# A minibinder against the STAS/SEC14 domain-containing protein from *Rheinheimera*

Target sequence, possibly one domain of the full protein: MKDAKPAYELCLEQQTLWVRAIGVWTSRDIREYIGDFRDIVQPIIDRPWALVLDVRDWQTSPKEIFAGVTDNSNWCVQHGLAHVIALLPADHVIGWQFLKATAIEMPDALVRQRADTADEARRNLFAAGFLEVNVLPEDQKTG
Starting minibinder sequence: QDPDAVVVTIKPASEEEMVEQMQEAIKKANGRRLIIDFDYDEEDVDPEQARFLSLLALLASFFYYPQ

In silico complex, binder last:
Amino acid sequence: MKDAKPAYELCLEQQTLWVRAIGVWTSRDIREYIGDFRDIVQPIIDRPWALVLDVRDWQTSPKEIFAGVTDNSNWCVQHGLAHVIALLPADHVIGWQFLKATAIEMPDALVRQRADTADEARRNLFAAGFLEVNVLPEDQKTG
Amino acid sequence: QDPDAVVVTIKPASEEEMVEQMQEAIKKANGRRLIIDFDYDEEDVDPEQARFLSLLALLASFFYYPQ
Repeated sequence: MKDAKPAYELCLEQQTLWVRAIGVWTSRDIREYIGDFRDIVQPIIDRPWALVLDVRDWQTSPKEIFAGVTDNSNWCVQHGLAHVIALLPADHVIGWQFLKATAIEMPDALVRQRADTADEARRNLFAAGFLEVNVLPEDQKTG
Repeated sequence: QDPDAVVVTIKPASEEEMVEQMQEAIKKANGRRLIIDFDYDEEDVDPEQARFLSLLALLASFFYYPQ
């Protein structure tokens, strides 16, 4: 078995799905990601749920993955997604300004936020009812 | 093709200019479905631009699609 870093890590915690995207993705990575994503989230999509997108270590090109990512975001919105928080790389201040401006202008019920750290995201999700208390993310090592 | 969707092409540029293109597209869509096309040749885009475009694509896919 090769000793490669995973392309993504998924952790389901109460009404929140935590996603960490890592490195450069291939077409295979996006297909496996979507499958695993939709399988893991099944227990919570019957009620409003939240998504944390940790893309601080993500380096992939959109040409190979954009259609899949777009298809999956549509799926999330159609299946009860109520709250999404992006953890952006620190060097992309303009991305943060973009999120803030667009969140004010969107005429829908989906709450869109940016956070600097997982702890900040956690506090926001607790306040919104998608986590019980300041619970640390589940262990990212899975079998 | 969705006749009610707004199709917008994003071209490689500075980070500020690409964000401005996205902001204009969202205003133009005005709550309608937004279809975003990234118009570039990968050999003409350095790795840092590709990374930023990927982040922008993800943000567009999750943050700007109408219900």

Nothing here is measured in a laboratory: the structures are computed, and each effect is called from how a structure prediction model rates the interface.

## Candidate 1: E15R, G31P, R51Q

With E15R, G31P and R51Q together, predicted binding is unchanged, so the starting design remains the running best. In helix 1, binder Glu15 only grazes target His92 and Ile94, while Arg15 hydrogen-bonds to the backbone of Asp91. Loop residue Gly31 trades a marginal touch on Pro107 for none as proline. In helix 2, the Arg51 side chain hydrogen-bonds to the Arg56 backbone and lies against Gln59 and Pro89; Gln51 bonds to the Trp58 backbone instead and keeps Gln59. Both side chains are polar and can hydrogen-bond, which may be why the swap costs little.

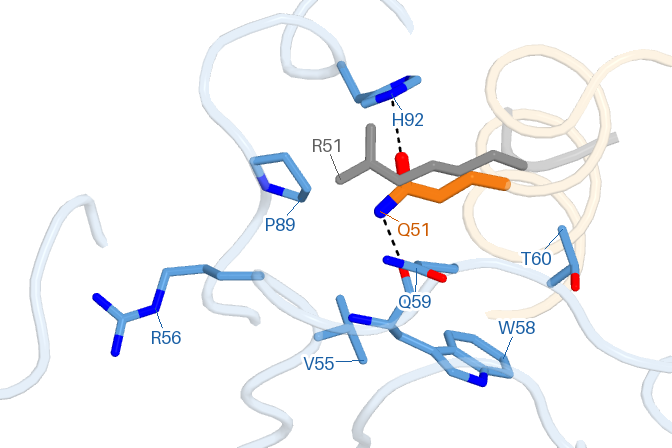
Close-up of R51Q near target Arg56, Trp58, Gln59 and Pro89, with the old side chain gray, the new one orange and the target's residues blue. Dashes in these pictures mark polar contacts in a single prediction; the text follows the consensus of the predictions, so the two can differ.

## Candidate 2: E16F, V19F, I26W

The mutations E16F, V19F and I26W, all in helix 1, are predicted to be harmless as a set, and the running best stays. Glu16 makes only a fringe contact with target Ile94, and Phe16 has no lasting one. Val19 rests on Phe98; Phe19 shifts to Ile94 and Gln97. Ile26 touches Thr102, a contact Trp26 loses. The added aromatic bulk perhaps brings no gain because only Phe19 finds a steady partner.

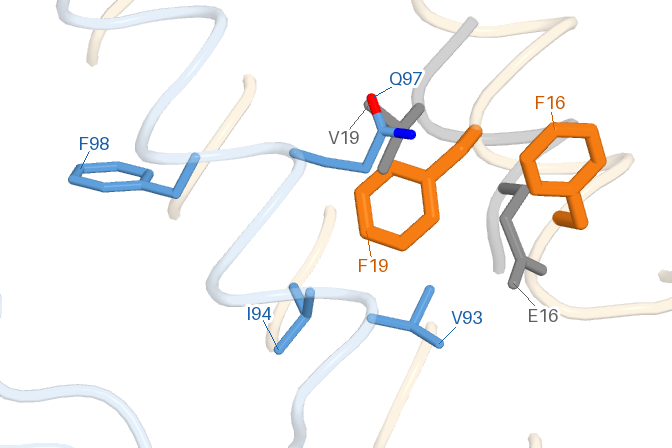
Close-up of V19F and E16F near target Ile94, Gln97 and Phe98.

## Candidate 3: M22L, F52H, F62Y, Y65T

Carrying M22L, F52H, F62Y and Y65T, this candidate shows no change in predicted affinity and does not replace the running best. Leu22 keeps Met22's contact with target Phe98, and His52 settles against His92, which Phe52 only brushes. Phe62, near the end of helix 2, sits among Leu51, Leu53, Ser73 and Cys76; Tyr62 keeps the first three and adds Val84. Tyr65 contacts Thr70 and Asn74, whereas Thr65 reaches Val77 and hydrogen-bonds to Arg112. Tyr62 is still aromatic, which probably helps it stay in the same pocket.

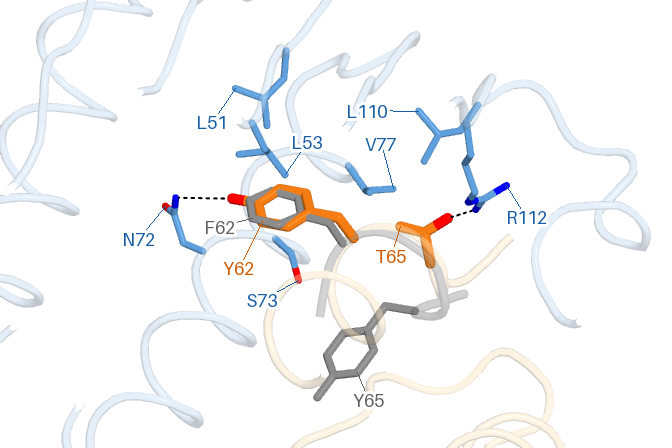
Close-up of F62Y and Y65T near target Leu51, Leu53, Ser73, Val77 and Arg112.

## Candidate 4: I26L

I26L, a single mutation in helix 1, leaves predicted binding unchanged; the running best is kept. Ile26 lies against target Thr102, while Leu26 has only a slight contact with Phe98. Leucine and isoleucine are equally greasy and the same size, a likely reason the exchange is neutral.

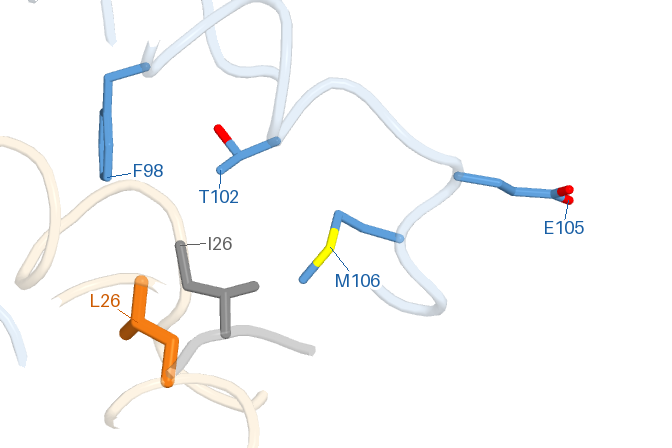
Close-up of I26L near target Phe98, Thr102 and Met106.

## Candidate 5: E15L, E16R, I36D

Predicted affinity decreases with E15L, E16R and I36D combined, and the running best stands. In that design, Glu15 and Glu16 on helix 1 are at the edge of the interface by target Ile94, and Ile36 on strand 2 lightly touches Phe66. The model does not place this candidate reliably, so its new contacts cannot be read. A charged aspartate facing greasy Phe66 is a plausible problem, but the three mutations are not separated.

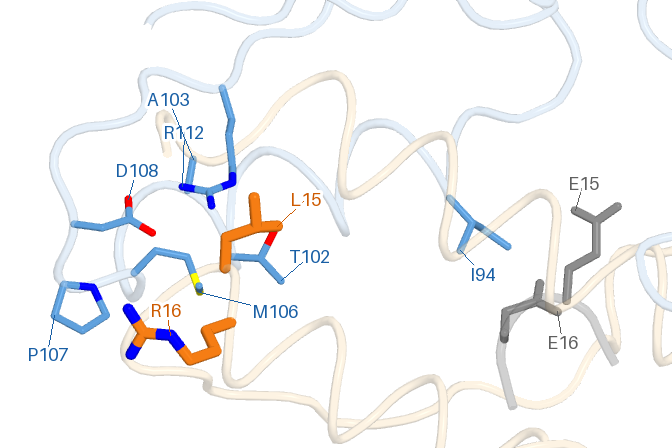
Close-up of E15L and E16R near target Ile94, with the variant laid onto the earlier design's pose.

## Candidate 6: A50L

The single mutation A50L, in helix 2, is predicted to boost binding, and it is carried forward as the new running best. The visible change is small: Ala50 skims target Thr60 and Ser61, and Leu50 skims Pro62. Those contacts hardly explain the gain, though leucine does offer more greasy surface than alanine.

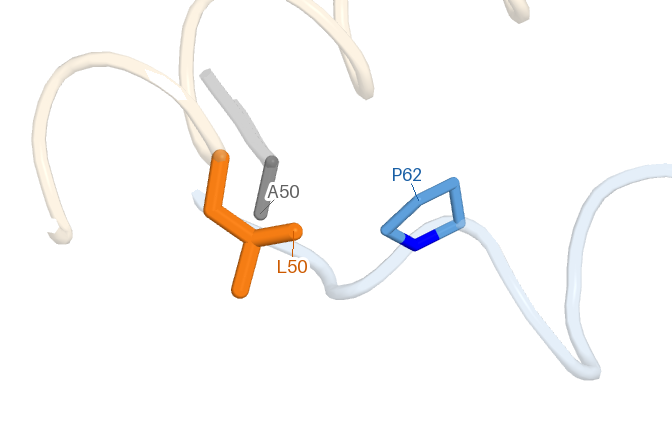
Close-up of A50L near target Pro62.

## Candidate 7: S54R, L55W, S61G

S54R, L55W and S61G, all in helix 2, are together predicted to be harmful, so the running best, with Leu50, is retained. There, the binder's Ser54 side chain hydrogen-bonds to the target's Thr60 backbone, Leu55 rests on target Val55 and Pro89, and binder Ser61 meets Val69 and Thr70. With the mutations, no dependable placement emerges. Arginine and tryptophan are much larger than the residues they replace and may not fit, although the glycine could also contribute.

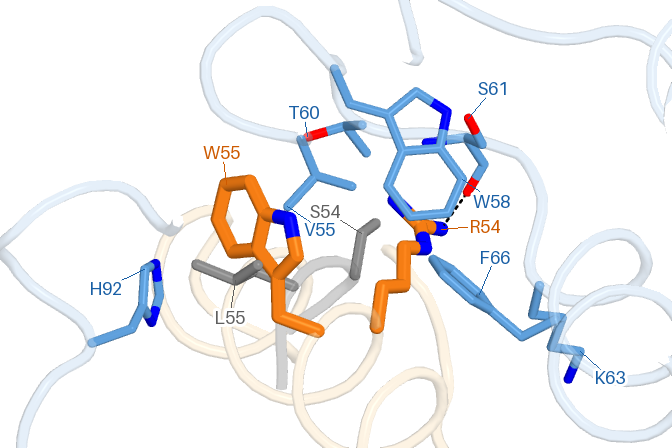
Close-up of S54R and L55W near target Val55, Trp58, Thr60 and His92.

## Candidate 8: Y65F

Y65F, alone in the C-terminal loop, is predicted to be harmless, and the running best is not replaced. Tyr65 touches target Met106, while Phe65 moves among Ser73, Asn74, Val77 and Leu110. The hydroxyl seems dispensable here, perhaps because the ring alone finds enough greasy surface.

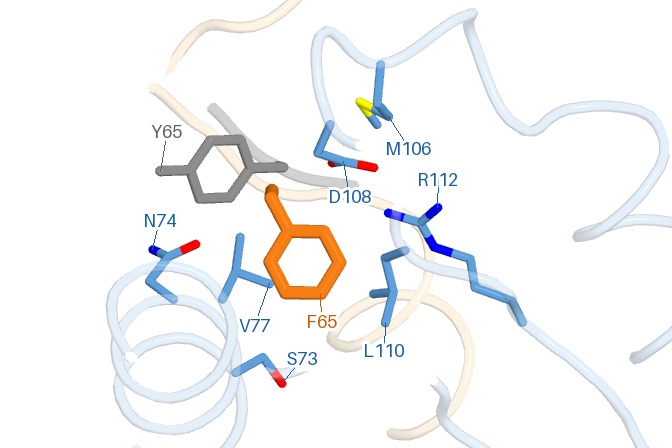
Close-up of Y65F near target Ser73, Asn74, Val77, Met106 and Leu110.

## Candidate 9: V19W, I26F, F38Q, Y40F

Combining V19W, I26F, F38Q and Y40F is predicted to diminish binding; the running best holds. Its Val19 and Ile26, on helix 1, touch target Phe98 and Ile104. Phe38 covers Pro62, Lys63 and Phe66, and the Tyr40 side chain hydrogen-bonds to Ser61 while its backbone bonds to Lys63. The mutated candidate has no trustworthy pose. Phe40 lacks the hydroxyl and Gln38 is polar where phenylalanine was greasy; either could hurt, but neither is isolated.

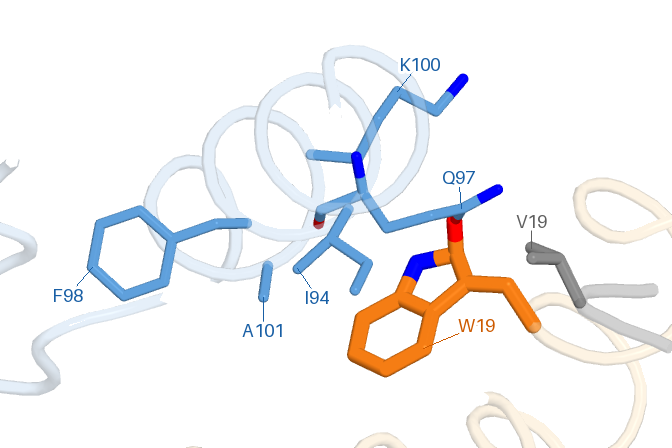
Close-up of V19W near target Ile94, Gln97, Phe98 and Ala101.

## Candidate 10: Q23I, I36M, L55I, F63Y

With Q23I, I36M, L55I and F63Y, predicted affinity increases by a large margin, and all four mutations join Leu50 in the new running best. On helix 1, Ile23 keeps Gln23's contact with target Phe98 but drops Thr102. Met36 touches Phe66 more lightly than Ile36 does. On helix 2, Ile55 keeps Val55 and Pro89 and adds His92. In the loop after it, Phe63 contacts Arg112, while Tyr63 also meets Met106 and hydrogen-bonds to Thr102. That new polar contact may contribute, but the gain belongs to the set.

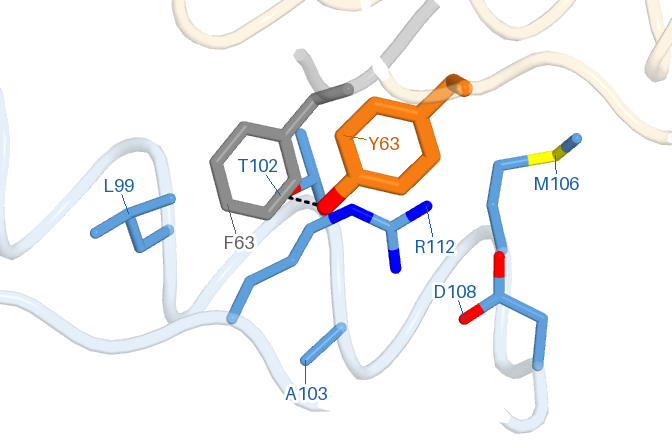
Close-up of F63Y near target Thr102, Met106 and Arg112.

## Candidate 11: R33K, E42M, R51K, L58F

R33K, E42M, R51K and L58F together sharply reduce predicted binding, and the running best remains. Arg33 barely meets target Asn74, and Lys33 does not hold even that. Glu42 hydrogen-bonds to Ser61, whereas Met42 has no lasting contact. Lys51 still lies on Gln59. Phe58 keeps Leu53 and Trp58, gains Val55 and Val69, and loses Phe66. Methionine's side chain cannot replace glutamate's hydrogen bond, one possible part of the loss.

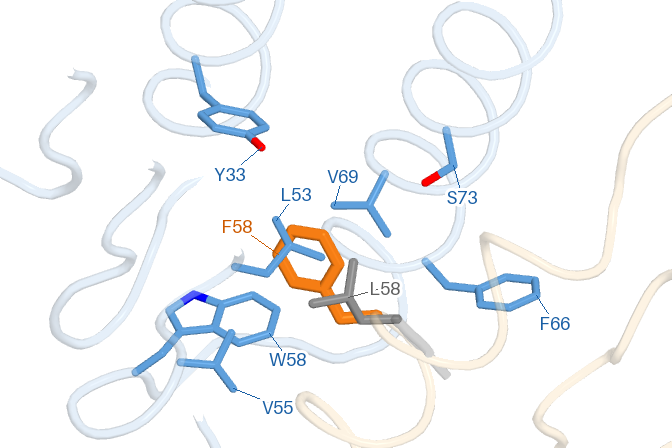
Close-up of L58F near target Leu53, Val55, Trp58, Phe66 and Val69.

## Candidate 12: F38H, F52Y, S54M, Y64A

The set F38H, F52Y, S54M and Y64A is predicted to be strongly harmful, leaving the running best in place. His38 keeps target Lys63 but loses Pro62 and Phe66. Tyr52 stays on His92 and adds a hydrogen bond to Asp91. Met54 gives up Ser54's hydrogen bond to the Thr60 backbone for broader contact around Trp58. Tyr64 spans Asn74, Val77 and Gln78, with a hydrogen bond to Gln78; Ala64 just reaches Asn74. Alanine is too small to replace that tyrosine, probably one cost among several.

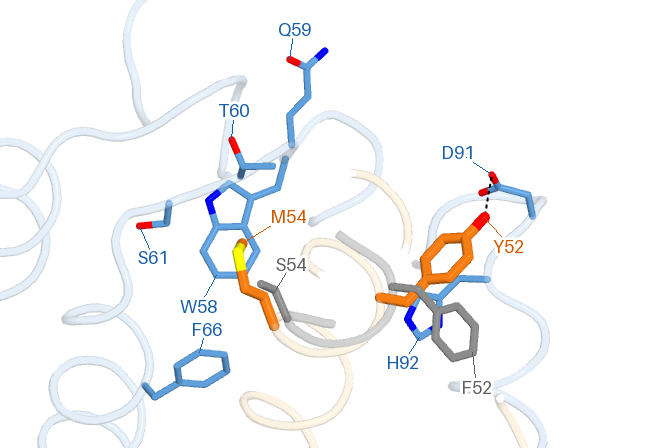
Close-up of S54M and F52Y near target Trp58, Thr60, Asp91 and His92.

## Candidate 13: E15K, A57P, L58F, F62Y

Predicted binding is much reduced when E15K, A57P, L58F and F62Y are combined, so the running best is unchanged. In it, Glu15 touches target Ile94, Ala57 sits on Phe66, and Leu58 contacts Leu53, Trp58 and Phe66. Phe62 fills a pocket lined by Leu51, Leu53, Leu81, Val84 and Leu110. The mutated complex is not modelled with confidence. Proline disfavors a continuous helix, so A57P is a reasonable suspect, though not a proven one.

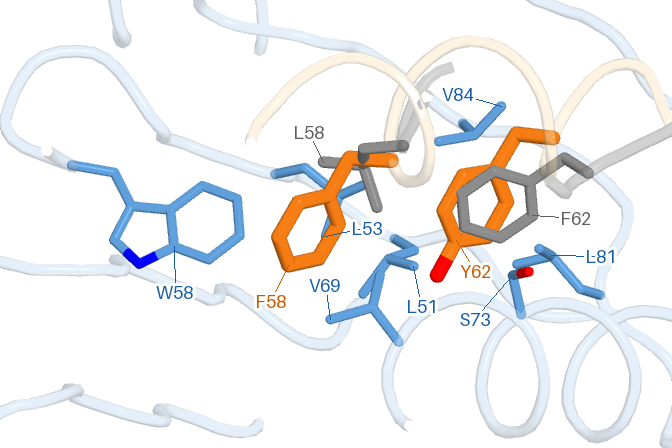
Close-up of F62Y and L58F near target Leu51, Leu53, Trp58, Leu81 and Val84.

## Candidate 14: V8A, I26V, I35K, L53M

V8A, I26V, I35K and L53M as a group are predicted to diminish binding, and the running best stays. Positions 8 and 35, on the strands, lack steady target contact before and after. Ile26 rests on target Phe98 and Met106, while Val26 scarcely reaches Met106. Leu53, on helix 2, touches Pro62, a contact Met53 loses. Valine is smaller than isoleucine, which may explain the weaker reach at 26, but the loss cannot be assigned to one mutation.

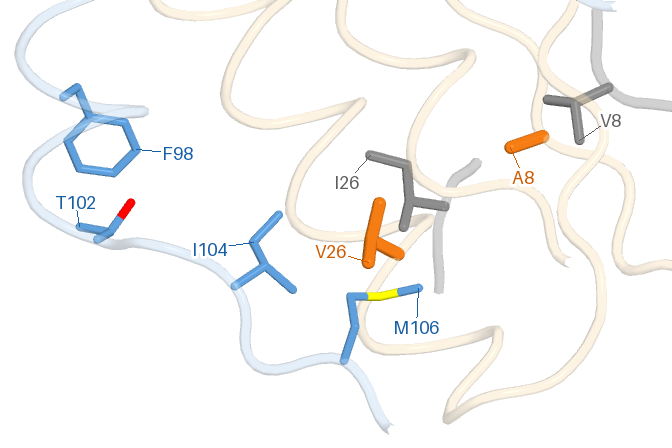
Close-up of I26V and V8A near target Phe98, Thr102, Ile104 and Met106.

## Candidate 15: P12A, E15K, M36V

P12A, E15K and M36V together lower predicted affinity, and the running best is retained. Loop residue 12 has no lasting target contact as proline or alanine. Lys15 loses Glu15's contact with target Ile94, while Val36 sits more firmly on Phe66 than Met36. Elsewhere on helix 1, Val19 leaves Ile94, Met22 leaves Phe98 and Ile26 leaves Met106. The contacts show a loosened helix 1 but do not identify which mutation is responsible.

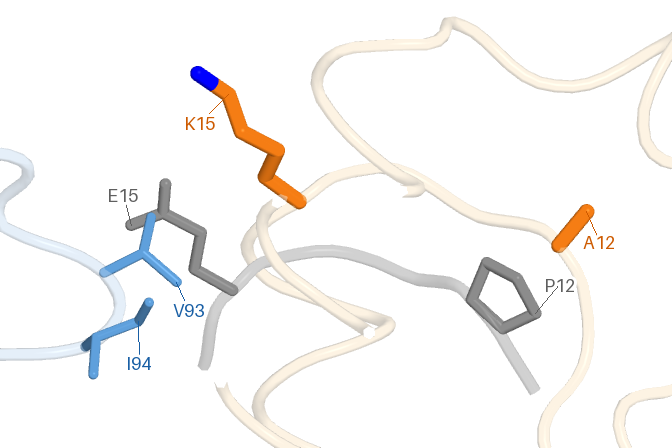
Close-up of E15K and P12A near target Val93 and Ile94.

## Candidate 16: Y63F

Y63F, made alone, is predicted to be harmful, and the running best keeps Tyr63. Tyr63 hydrogen-bonds to target Thr102 and contacts Met106 and Arg112. Phe63 keeps Arg112, picks up Leu99 and loses the other two. Phenylalanine lacks the hydroxyl, so the missing hydrogen bond is a likely reason. This single swap also suggests that Tyr63 contributes to the running best's strength.

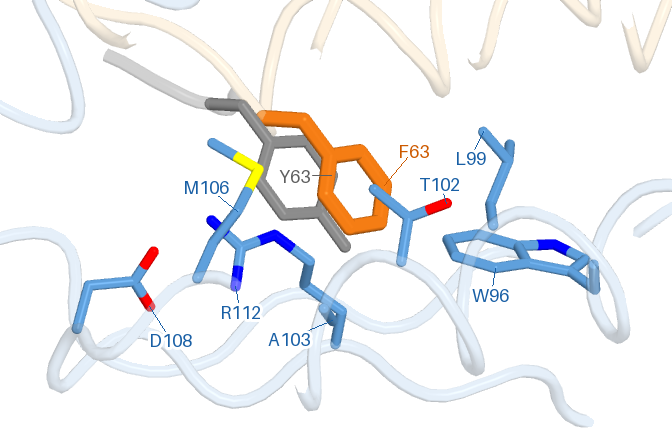
Close-up of Y63F near target Leu99, Thr102, Met106 and Arg112.

## Candidate 17: E15K, M36V, L53M

For E15K, M36V and L53M combined, predicted binding is improved, and all three enter the running best. None of the new side chains has a lasting target contact, and the old touches on Ile94 and Pro62 disappear. Elsewhere, the Arg51 side chain hydrogen-bonds to the Arg56 backbone, the binder's Ser61 backbone to Asn74, and the Tyr65 side chain to the Pro107 backbone. These new bonds may help, but the contacts do not show how the mutations bring them about.

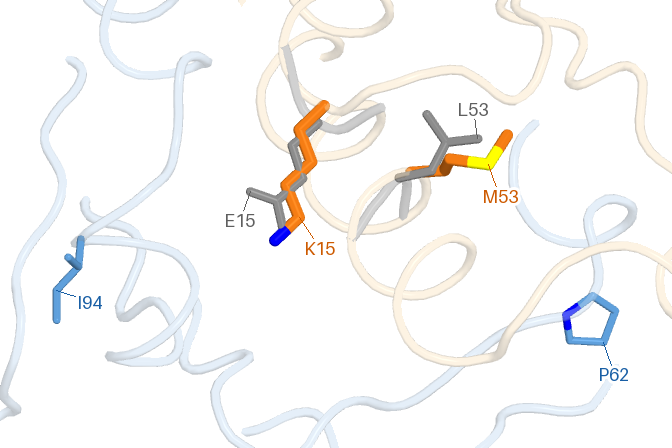
Close-up of E15K and L53M near target Pro62 and Ile94.

## The overall best

The last candidate is the overall best, with a predicted affinity far above the start. It carries E15K, Q23I, I36V, A50L, L53M, L55I and F63Y.

Final minibinder sequence: QDPDAVVVTIKPASKEEMVEQMIEAIKKANGRRLIVDFDYDEEDVDPEQLRFMSILALLASFYYYPQ

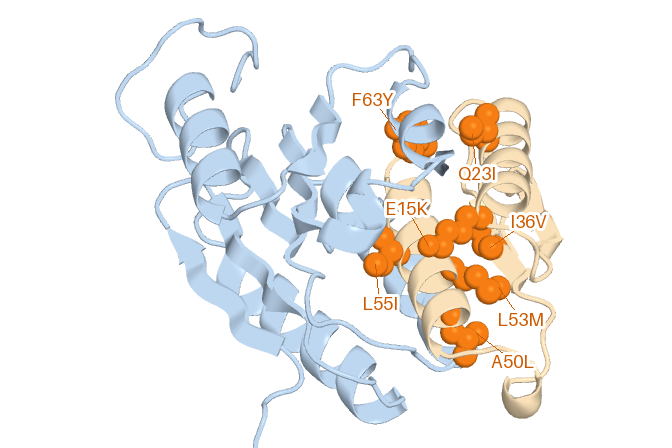
The whole final complex, with the target pale blue, the binder pale orange and the side chains that differ from the start shown as orange spheres.

## What this target wants from a binder

The predictions favor a greasy helix 1 face, with Val19, Ile23 and Ile26 lying along target Phe98, Ala101 and Ile104. Position 26 accepts leucine; other changes there came only in groups.

Helix 2 carries much of the interface. Ile55 suits the surface around target Val55, Pro89 and His92, Leu58 meets Leu53, Trp58 and Val69, and an aromatic at 62 fills the pocket by Leu51, Leu53 and Val84. Leucine at 50 is favored over alanine. Arg51 pairs well with exposed backbone at Arg56 and Trp58. Small residues fit at 54 and 57: bulkier side chains at 54 and proline at 57 appear only in losing groups, so caution is sensible, not certainty.

In the closing loop, Tyr63 has the clearest support, since removing its hydroxyl alone is predicted to hurt. Tyr64 reaches Asn74, Val77 and Gln78, and its replacement by alanine belongs to a strongly harmful set. Position 65 is more forgiving.

On strand 2 and the loop after it, keeping Phe38 and Tyr40 looks prudent, as does avoiding a charge at 36. Lys15, Val36 and Met53 help as a trio, but similar changes fail in other company, so they are best tested together.